The target, an HTH marR-type domain-containing protein from Lactobacillaceae: MGVKEKDVGQYVNKLHNKIRRELDISATRNGINGAQARTLIYILVETQTHDIFQKDVEEKYSIRPSTASALLKKMEQAGLIVRQSMPEDNRRKRIIPTAKAEQARSGVLADIIQLENKLTAHVDDADLAVFFKVMAQMLENMH

The starting design, a 63-residue minibinder: MKKELTEEQKEVLKNMVKRLKEEGFTEDDIFNAMLVRYYQMLGSLPTDEDYEDAKKLFKEIMQ

Here is the predicted structure of the unmutated complex.
């Protein structure tokens, strides 16, 4: 049995799946789903300084326009965002978080902070520095 | 209500950065590790201002 039992890709994928599950559980607890939670936090953070449009969501998550449109429609139907026509450009609509989104924000953020603490538990500072060094090189290799 | 690190928390970060520098890590790797701990100490949603404050602290330590 000379088959490789572990590889880097499998570890990354396993960790990604566990993180995603934790975020999905947190999102459901806060009345949204995991994709909505990630996108909502992005929107809440960025709209503090500039307008966000569907294309920004497409680029942020490297997703197709139809996928981004469906996600934003579900978020709008859930009362988390509204989309507003620009006074000078009717072809684009800026994404505006609602009061409901702001109420969900602190619960989701607390869960994200807790997840980060959980991920780095028992990881000393030197190992954390090595983690970033290695991850940066792997990301560069996939450029 | 801007949240700020206590002087004790800043001292913990200073000691962490100095230790990692002595171990030979690059400035980028040290900063990224410090930033994780910085945000954990804040315990709130990190803002662009928090990032800039963390950068300022890091530069002060590395002088």
């Amino acid at each position: 049995m000379g088959v490789k039992e572990k590889d880097v890709g499998q570890y990354v994928n396993k960790l990604h799946n566990k993180i995603r599950r934790e975020l999905d559980i947190s999102a459901t607890r806060n009345g949204i789903n995991g994709a909505q939670a990630r996108t909502l936090i992005y929107i809440l953070v960025e709209t503090q300084t500039h307008d966000i449009f569907q294309k920004d969501v497409e680029e942020k998550y490297s997703i197709r326009p139809s996928t981004a449109s469906a996600l934003l429609k579900k978020m709008e139907q859930a009362g988390l965002i509204v989309r507003q026509s620009m006074p000078e450009d009717n072809r684009r609509k800026r994404i505006i978080p609602t009061a409901k989104a702001e109420q969900a924000r602190s619960g989701v953020l607390a869960d994200i902070i807790q997840l980060e603490n959980k991920l780095t538990a028992h990881v000393d500072d030197a190992d954390l520095a090595v983690f970033f060094k290695v991850m940066a090189q792997m990301l560069e290799n996939m450029h | 209500m801007k949240k700020e690190l206590t002087e004790e928390q800043k001292e913990v970060l200073k000691n962490m950065v100095k230790r990692l520098k002595e171990e030979g890590f690059t400035e980028d790797d040290i900063f990224n590790a410090m930033l994780v701990r910085y945000y954990q100490m804040l315990g709130s949603l990190p803002t662009d201002e928090d990032y800039e404050d963390a950068k300022k602290l890091f530069k002060e330590i590395m002088q």

The site was a mostly helical surface of the target, mixing nonpolar residues such as Leu109, Ile113, Leu128 and Phe132 with charged ones such as Arg105, Asp125 and Lys133. Nothing was measured in a laboratory: all structures and outcomes were computed.

## Variant 1

Predicted affinity after L20M+P46E stood below that of the starting design, which remained the working design. Neither could be placed reliably on the target, so contacts offered no explanation.

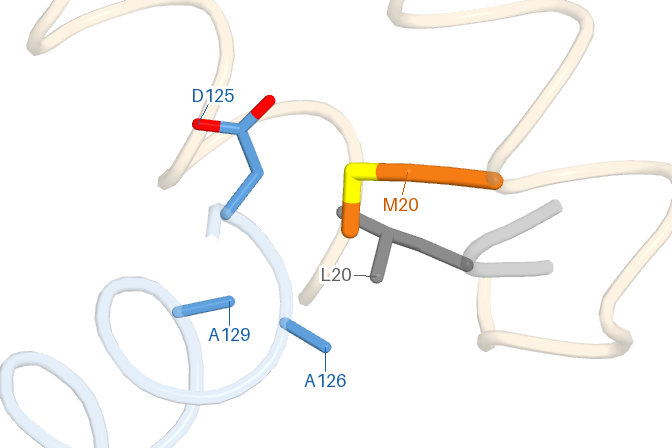
L20M near target Asp125, Ala126 and Ala129, with the old side chain gray, the new one orange and target residues blue. Here and below, any dashes link polar atoms that lie close in one sampled model; a bond that most other predictions lack is treated as absent in the text.

## Variant 2

L20K+D29E left computed affinity diminished. The lysine put a charge at a nonpolar position in the binder's first helix, a possible cost, but the binding mode was uncertain.

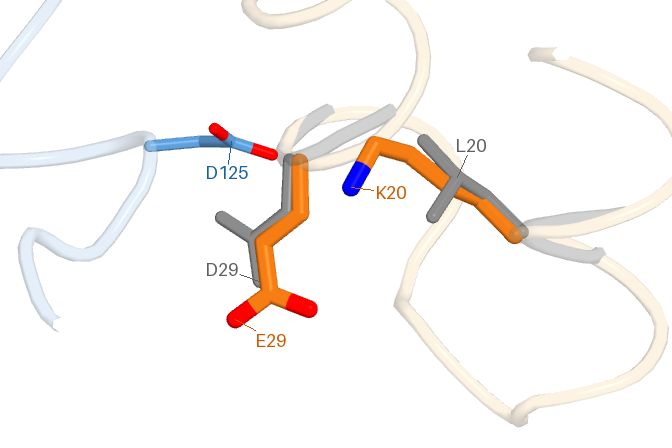
D29E and L20K with target Asp125, the old binder overlaid on the new pose.

## Variant 3

For D29E+T47E, modelled binding showed rough parity with the working design. Lengthening an acidic side chain in the binder's second helix and adding another in the following loop settled no pose, and neither change was kept.

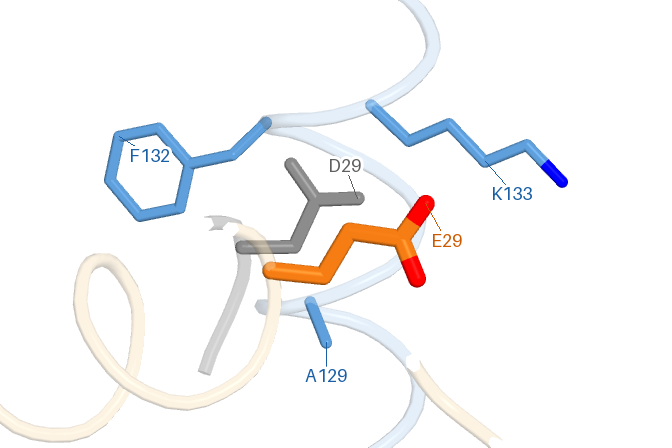
D29E near target Ala129, Phe132 and Lys133.

## Variant 4

Expected affinity after F25T+D48H fell below that of the working design. One binder loop lost a phenyl ring and another a negative charge, but no dependable complex showed which mattered.

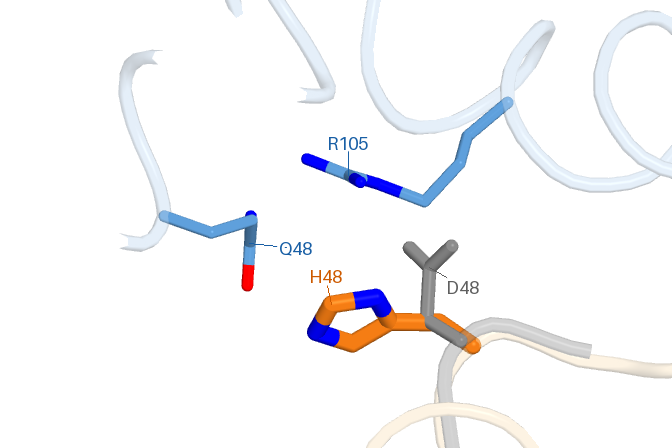
D48H near target Gln48 and Arg105, the old binder overlaid on the new pose.

## Variant 5

With M16I+N32S+V36A+S44E, predicted affinity declined. Two changes shortened side chains on the binder's second helix, possibly removing useful surface, though its placement was still unresolved.

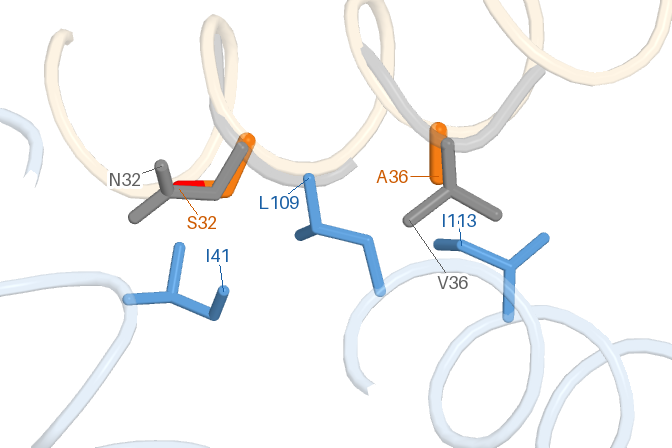
V36A and N32S with target Ile41, Leu109 and Ile113, the old binder overlaid on the new pose.

## Variant 6

Binding was modelled for D29T+R37K+Q40N+D48Y, and the result was a loss. Even conservative swaps such as arginine to lysine alter reach and hydrogen bonding, but no trustworthy contacts identified a cause.

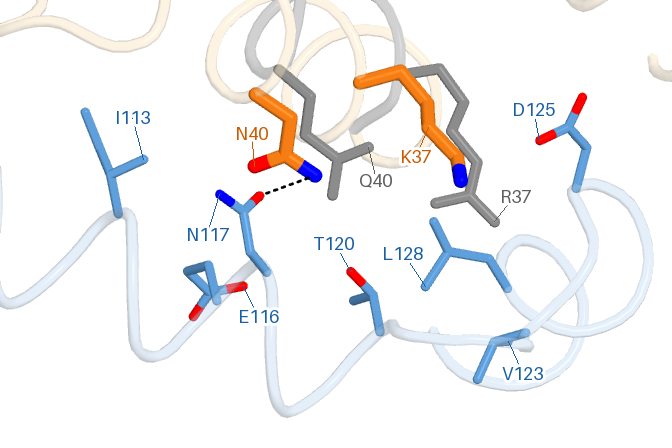
Q40N and R37K near target Asn117, Thr120, Val123 and Asp125.

## Variant 7

Computed affinity after F25Y+V36A+S44P+L45N was lower than the working design's. Reduced nonpolar character may have contributed, although the binder still lacked a clear position on the target.

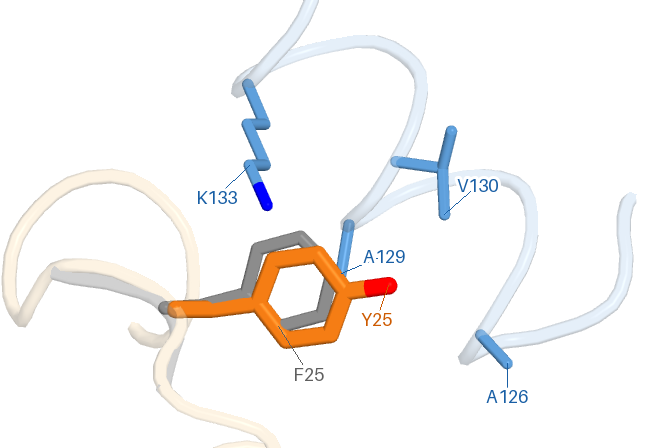
F25Y near target Ala126, Ala129, Val130 and Lys133, the old binder overlaid on the new pose.

## Variant 8

D29G+L45K reduced predicted affinity, so the starting sequence stayed the working design. Glycine can loosen a helix, but without a credible pose the cause remained open.

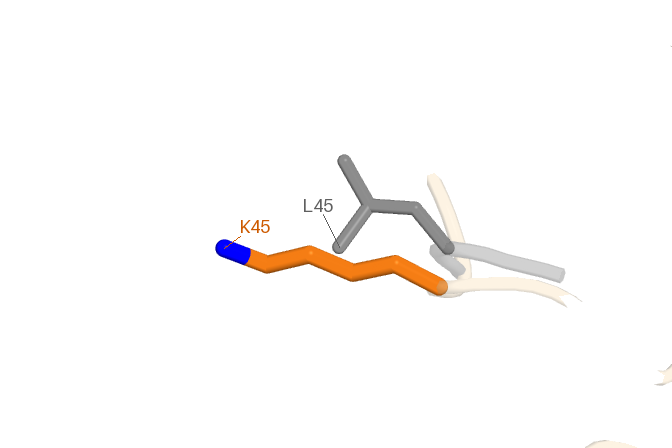
L45K, with the old binder overlaid on the new pose and no target residue near enough to draw.

## Variant 9

For A33V+P46A, modelled binding showed a gain over the working design. A well-defined complex emerged, with binder Val33 resting against target Asp125, Leu128 and Ala129. Valine's extra methyl groups plausibly filled space that alanine could not.

Binder Ala46 made no consistent contact, but removing a proline can free a loop to rearrange, so the credit could not be divided. Both changes were carried forward.

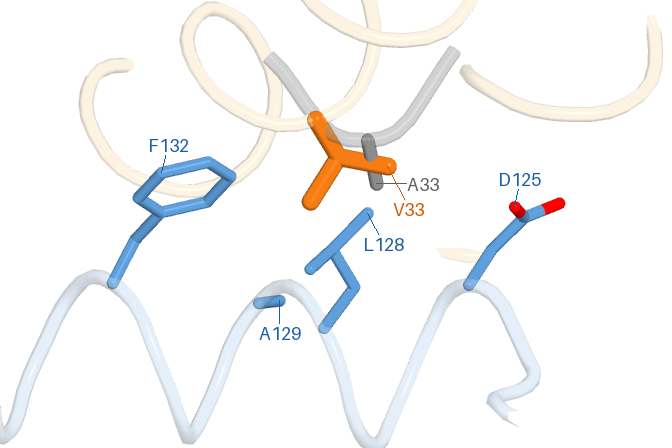
A33V near target Asp125, Leu128, Ala129 and Phe132.

## Variant 10

Predicted affinity after R19A+F25Y stood far below that of the new working design. Binder Arg19 had formed a salt bridge with target Asp125, while binder Phe25 had covered target Ala126, Ala129 and Val130. The variant no longer had a reliable pose, perhaps because alanine removed the charge pair or because tyrosine brought a hydroxyl to a nonpolar patch.

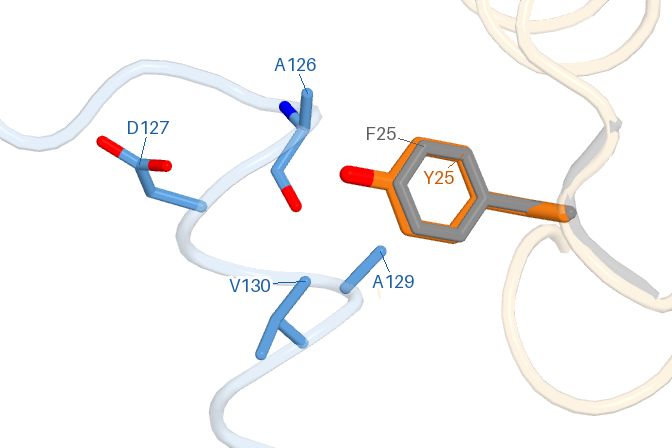
F25Y near target Ala126, Asp127, Ala129 and Val130, overlaid on the earlier pose.

## Variant 11

R19Y+Q40T+G43F+T47H sharply diminished computed affinity, and the binding mode became uncertain. In the binder, Arg19 had paired with target Asp125, Gln40 had hydrogen-bonded to target Thr120, and Thr47 had leaned on target Val45. Binder Gly43 had only grazed target Leu109 and Ile113. Disturbing those contacts, or putting a bulky ring in the loop, could have been responsible.

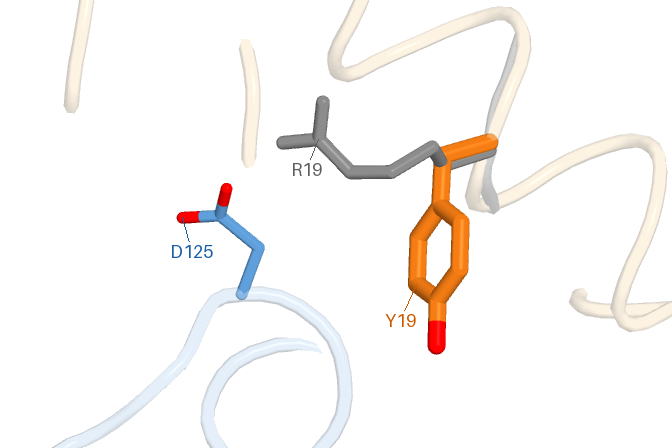
R19Y near target Asp125, overlaid on the earlier pose.

## Variant 12

Binding was modelled for R37Q+S44A, and the result was a large loss, with no settled pose. Binder Arg37 had made a hydrogen bond to the backbone of target Val123 and a salt bridge with target Asp125, whereas binder Ser44 had merely brushed target Leu109 and Ile113. The shorter, neutral glutamine was therefore the likelier cause, though it was not tested alone.

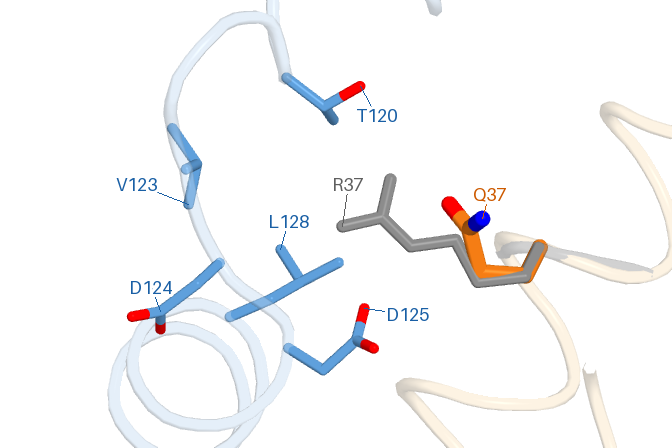
R37Q near target Val123, Asp124 and Asp125, overlaid on the earlier pose.

## Variant 13

Expected affinity after R37Y+Q40E+G43L+L45D dropped far below the working design's, and the complex was again poorly defined. Tyrosine could not reproduce the salt bridge of binder Arg37, and binder Glu40 may have been repelled by target Glu116. The variant also gave up binder Leu45, which had lain against target Ile41 and Ile112. These effects could not be separated.

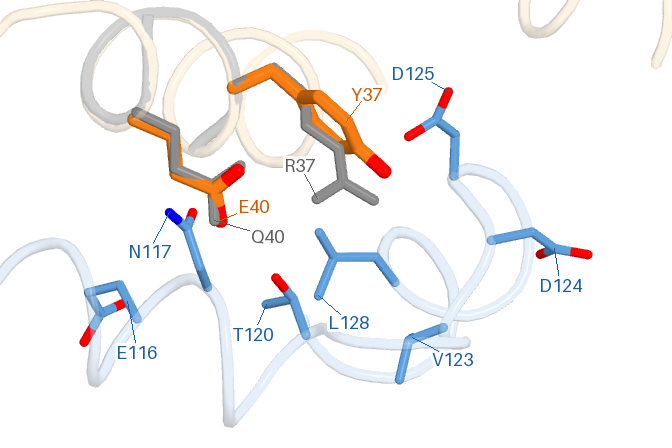
R37Y and Q40E near target Glu116, Thr120, Val123 and Asp125, overlaid on the earlier pose.

## Variant 14

With Q40K+L45D, predicted affinity improved greatly, and both changes entered the working design. Binder Lys40 lay against target Asn117, replacing the glutamine's hydrogen bond to target Thr120. Binder Asp45 lost the leucine's contacts and found no steady partner.

The gain may have come from an accompanying shift in pose. Binder Asp29 now reached target Phe132 and Lys133, and binder Val33 also met that phenylalanine. Binder Thr47 left target Val45, while binder Asp48 escaped the like charge of target Glu46. L45D had also appeared in variant 13, a reminder that a combination's outcome does not judge each of its members.

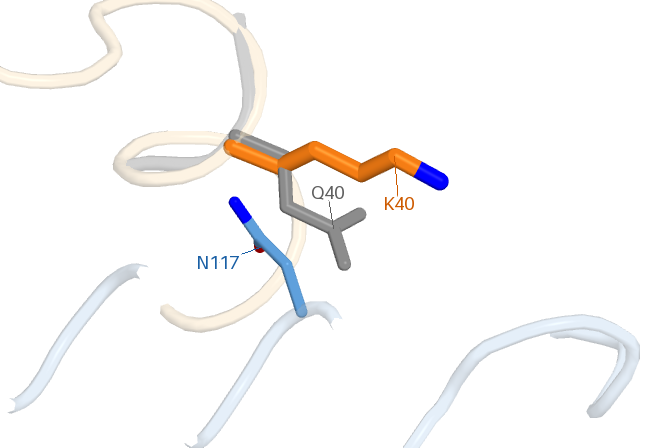
Q40K near target Asn117, the old binder overlaid on the new pose.

## Variant 15

For M16A+D29P+M34F+D50S, modelled binding showed a gain, and all four changes were kept. Binder Pro29 sat against target Ala129 and Lys133, where the aspartate had met target Phe132 and Lys133. Proline often suits the start of a helix and may have offered a firm nonpolar surface here.

Binder Ala16 only skimmed target Asp125, which the methionine had contacted more fully. Binder positions 34 and 50 had no persistent contact before or after, and binder Asp48 approached the like-charged target Glu102. The contacts thus explained the gain only partly.

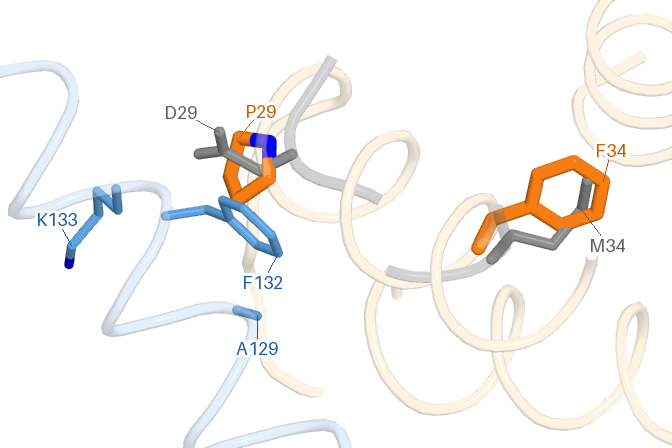
D29P and M34F with target Ala129, Phe132 and Lys133.

## Variant 16

Computed affinity after K40Y+A46E stood far below that of the working design. Binder Tyr40 still met target Asn117, but binder Glu46 lost the contact that alanine had by then made with target Leu109, which binder Asp45 touched instead. Binder Tyr39 left target Ile113, and binder Asp48 withdrew from target Arg105 and Glu102. Lost packing and a more negative binder facing several acidic residues were both plausible causes.

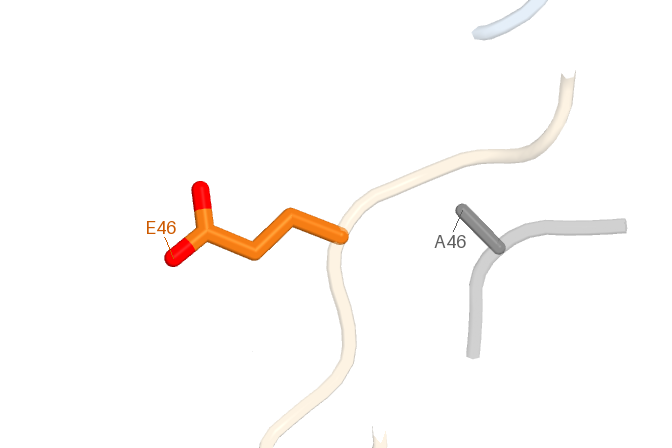
A46E, with the old binder overlaid on the new pose and no target residue near enough to draw.

## Variant 17

F25L+V36M cut predicted affinity severely and left the binder without a dependable placement. Binder Phe25 had covered target Ala126, Ala129 and Val130, and binder Val36 had nestled among target Thr120, Leu128 and Phe132. Both replacements were nonpolar, suggesting that shape mattered at one or both positions.

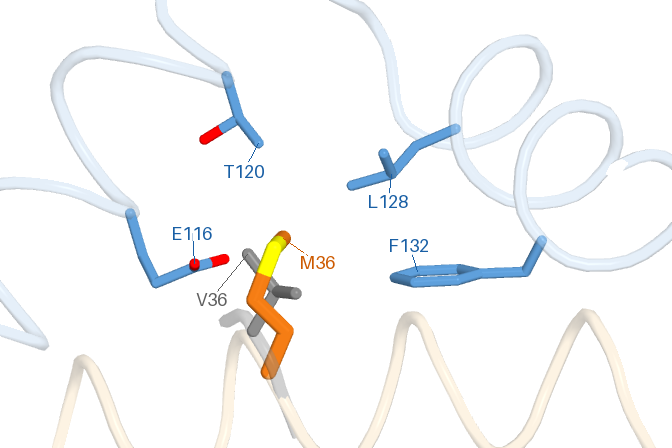
V36M near target Glu116, Thr120, Leu128 and Phe132.

## What the predictions favored

The best design was variant 15, which carried M16A+D29P+A33V+M34F+Q40K+L45D+P46A+D50S. It was predicted to bind far better than the start, through a confidently modelled interface.

Its sequence: MKKELTEEQKEVLKNAVKRLKEEGFTEDPIFNVFLVRYYKMLGSDATDESYEDAKKLFKEIMQ

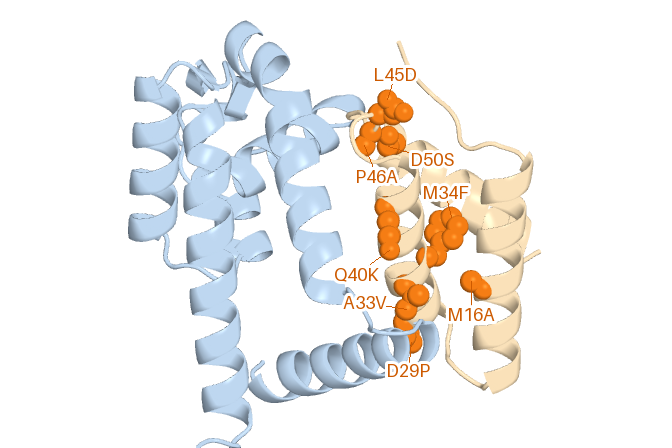
The final complex, with the target pale blue, the binder pale orange and side chains that differ from the start as orange spheres.

The predictions favored a closely fitted nonpolar face over target Ala126, Leu128, Ala129, Val130 and Phe132. The binder supplied it with aliphatic Leu20, aromatic Phe25 and compact Pro29, Val33 and Val36, bordered by Asn32. Beside it, a long, positive hydrogen-bond donor, binder Arg37, engaged target Asp125 and the backbone of target Val123.

Farther along, the favored arrangement set binder Tyr39 on target Ile113, binder Lys40 on target Asn117 and the small binder Ala46 on target Leu109. Binder Tyr51 covered target Val45, while acidic binder Asp48 touched target Leu44 and Gln48 and formed a salt bridge with target Arg105, despite target Glu102 nearby.

Because changes always came in groups, preferences at single positions remained inferences. Within that limit, the predictions argued against replacing binder Phe25 or Arg37, resizing binder Val36, or placing glutamate at binder position 46.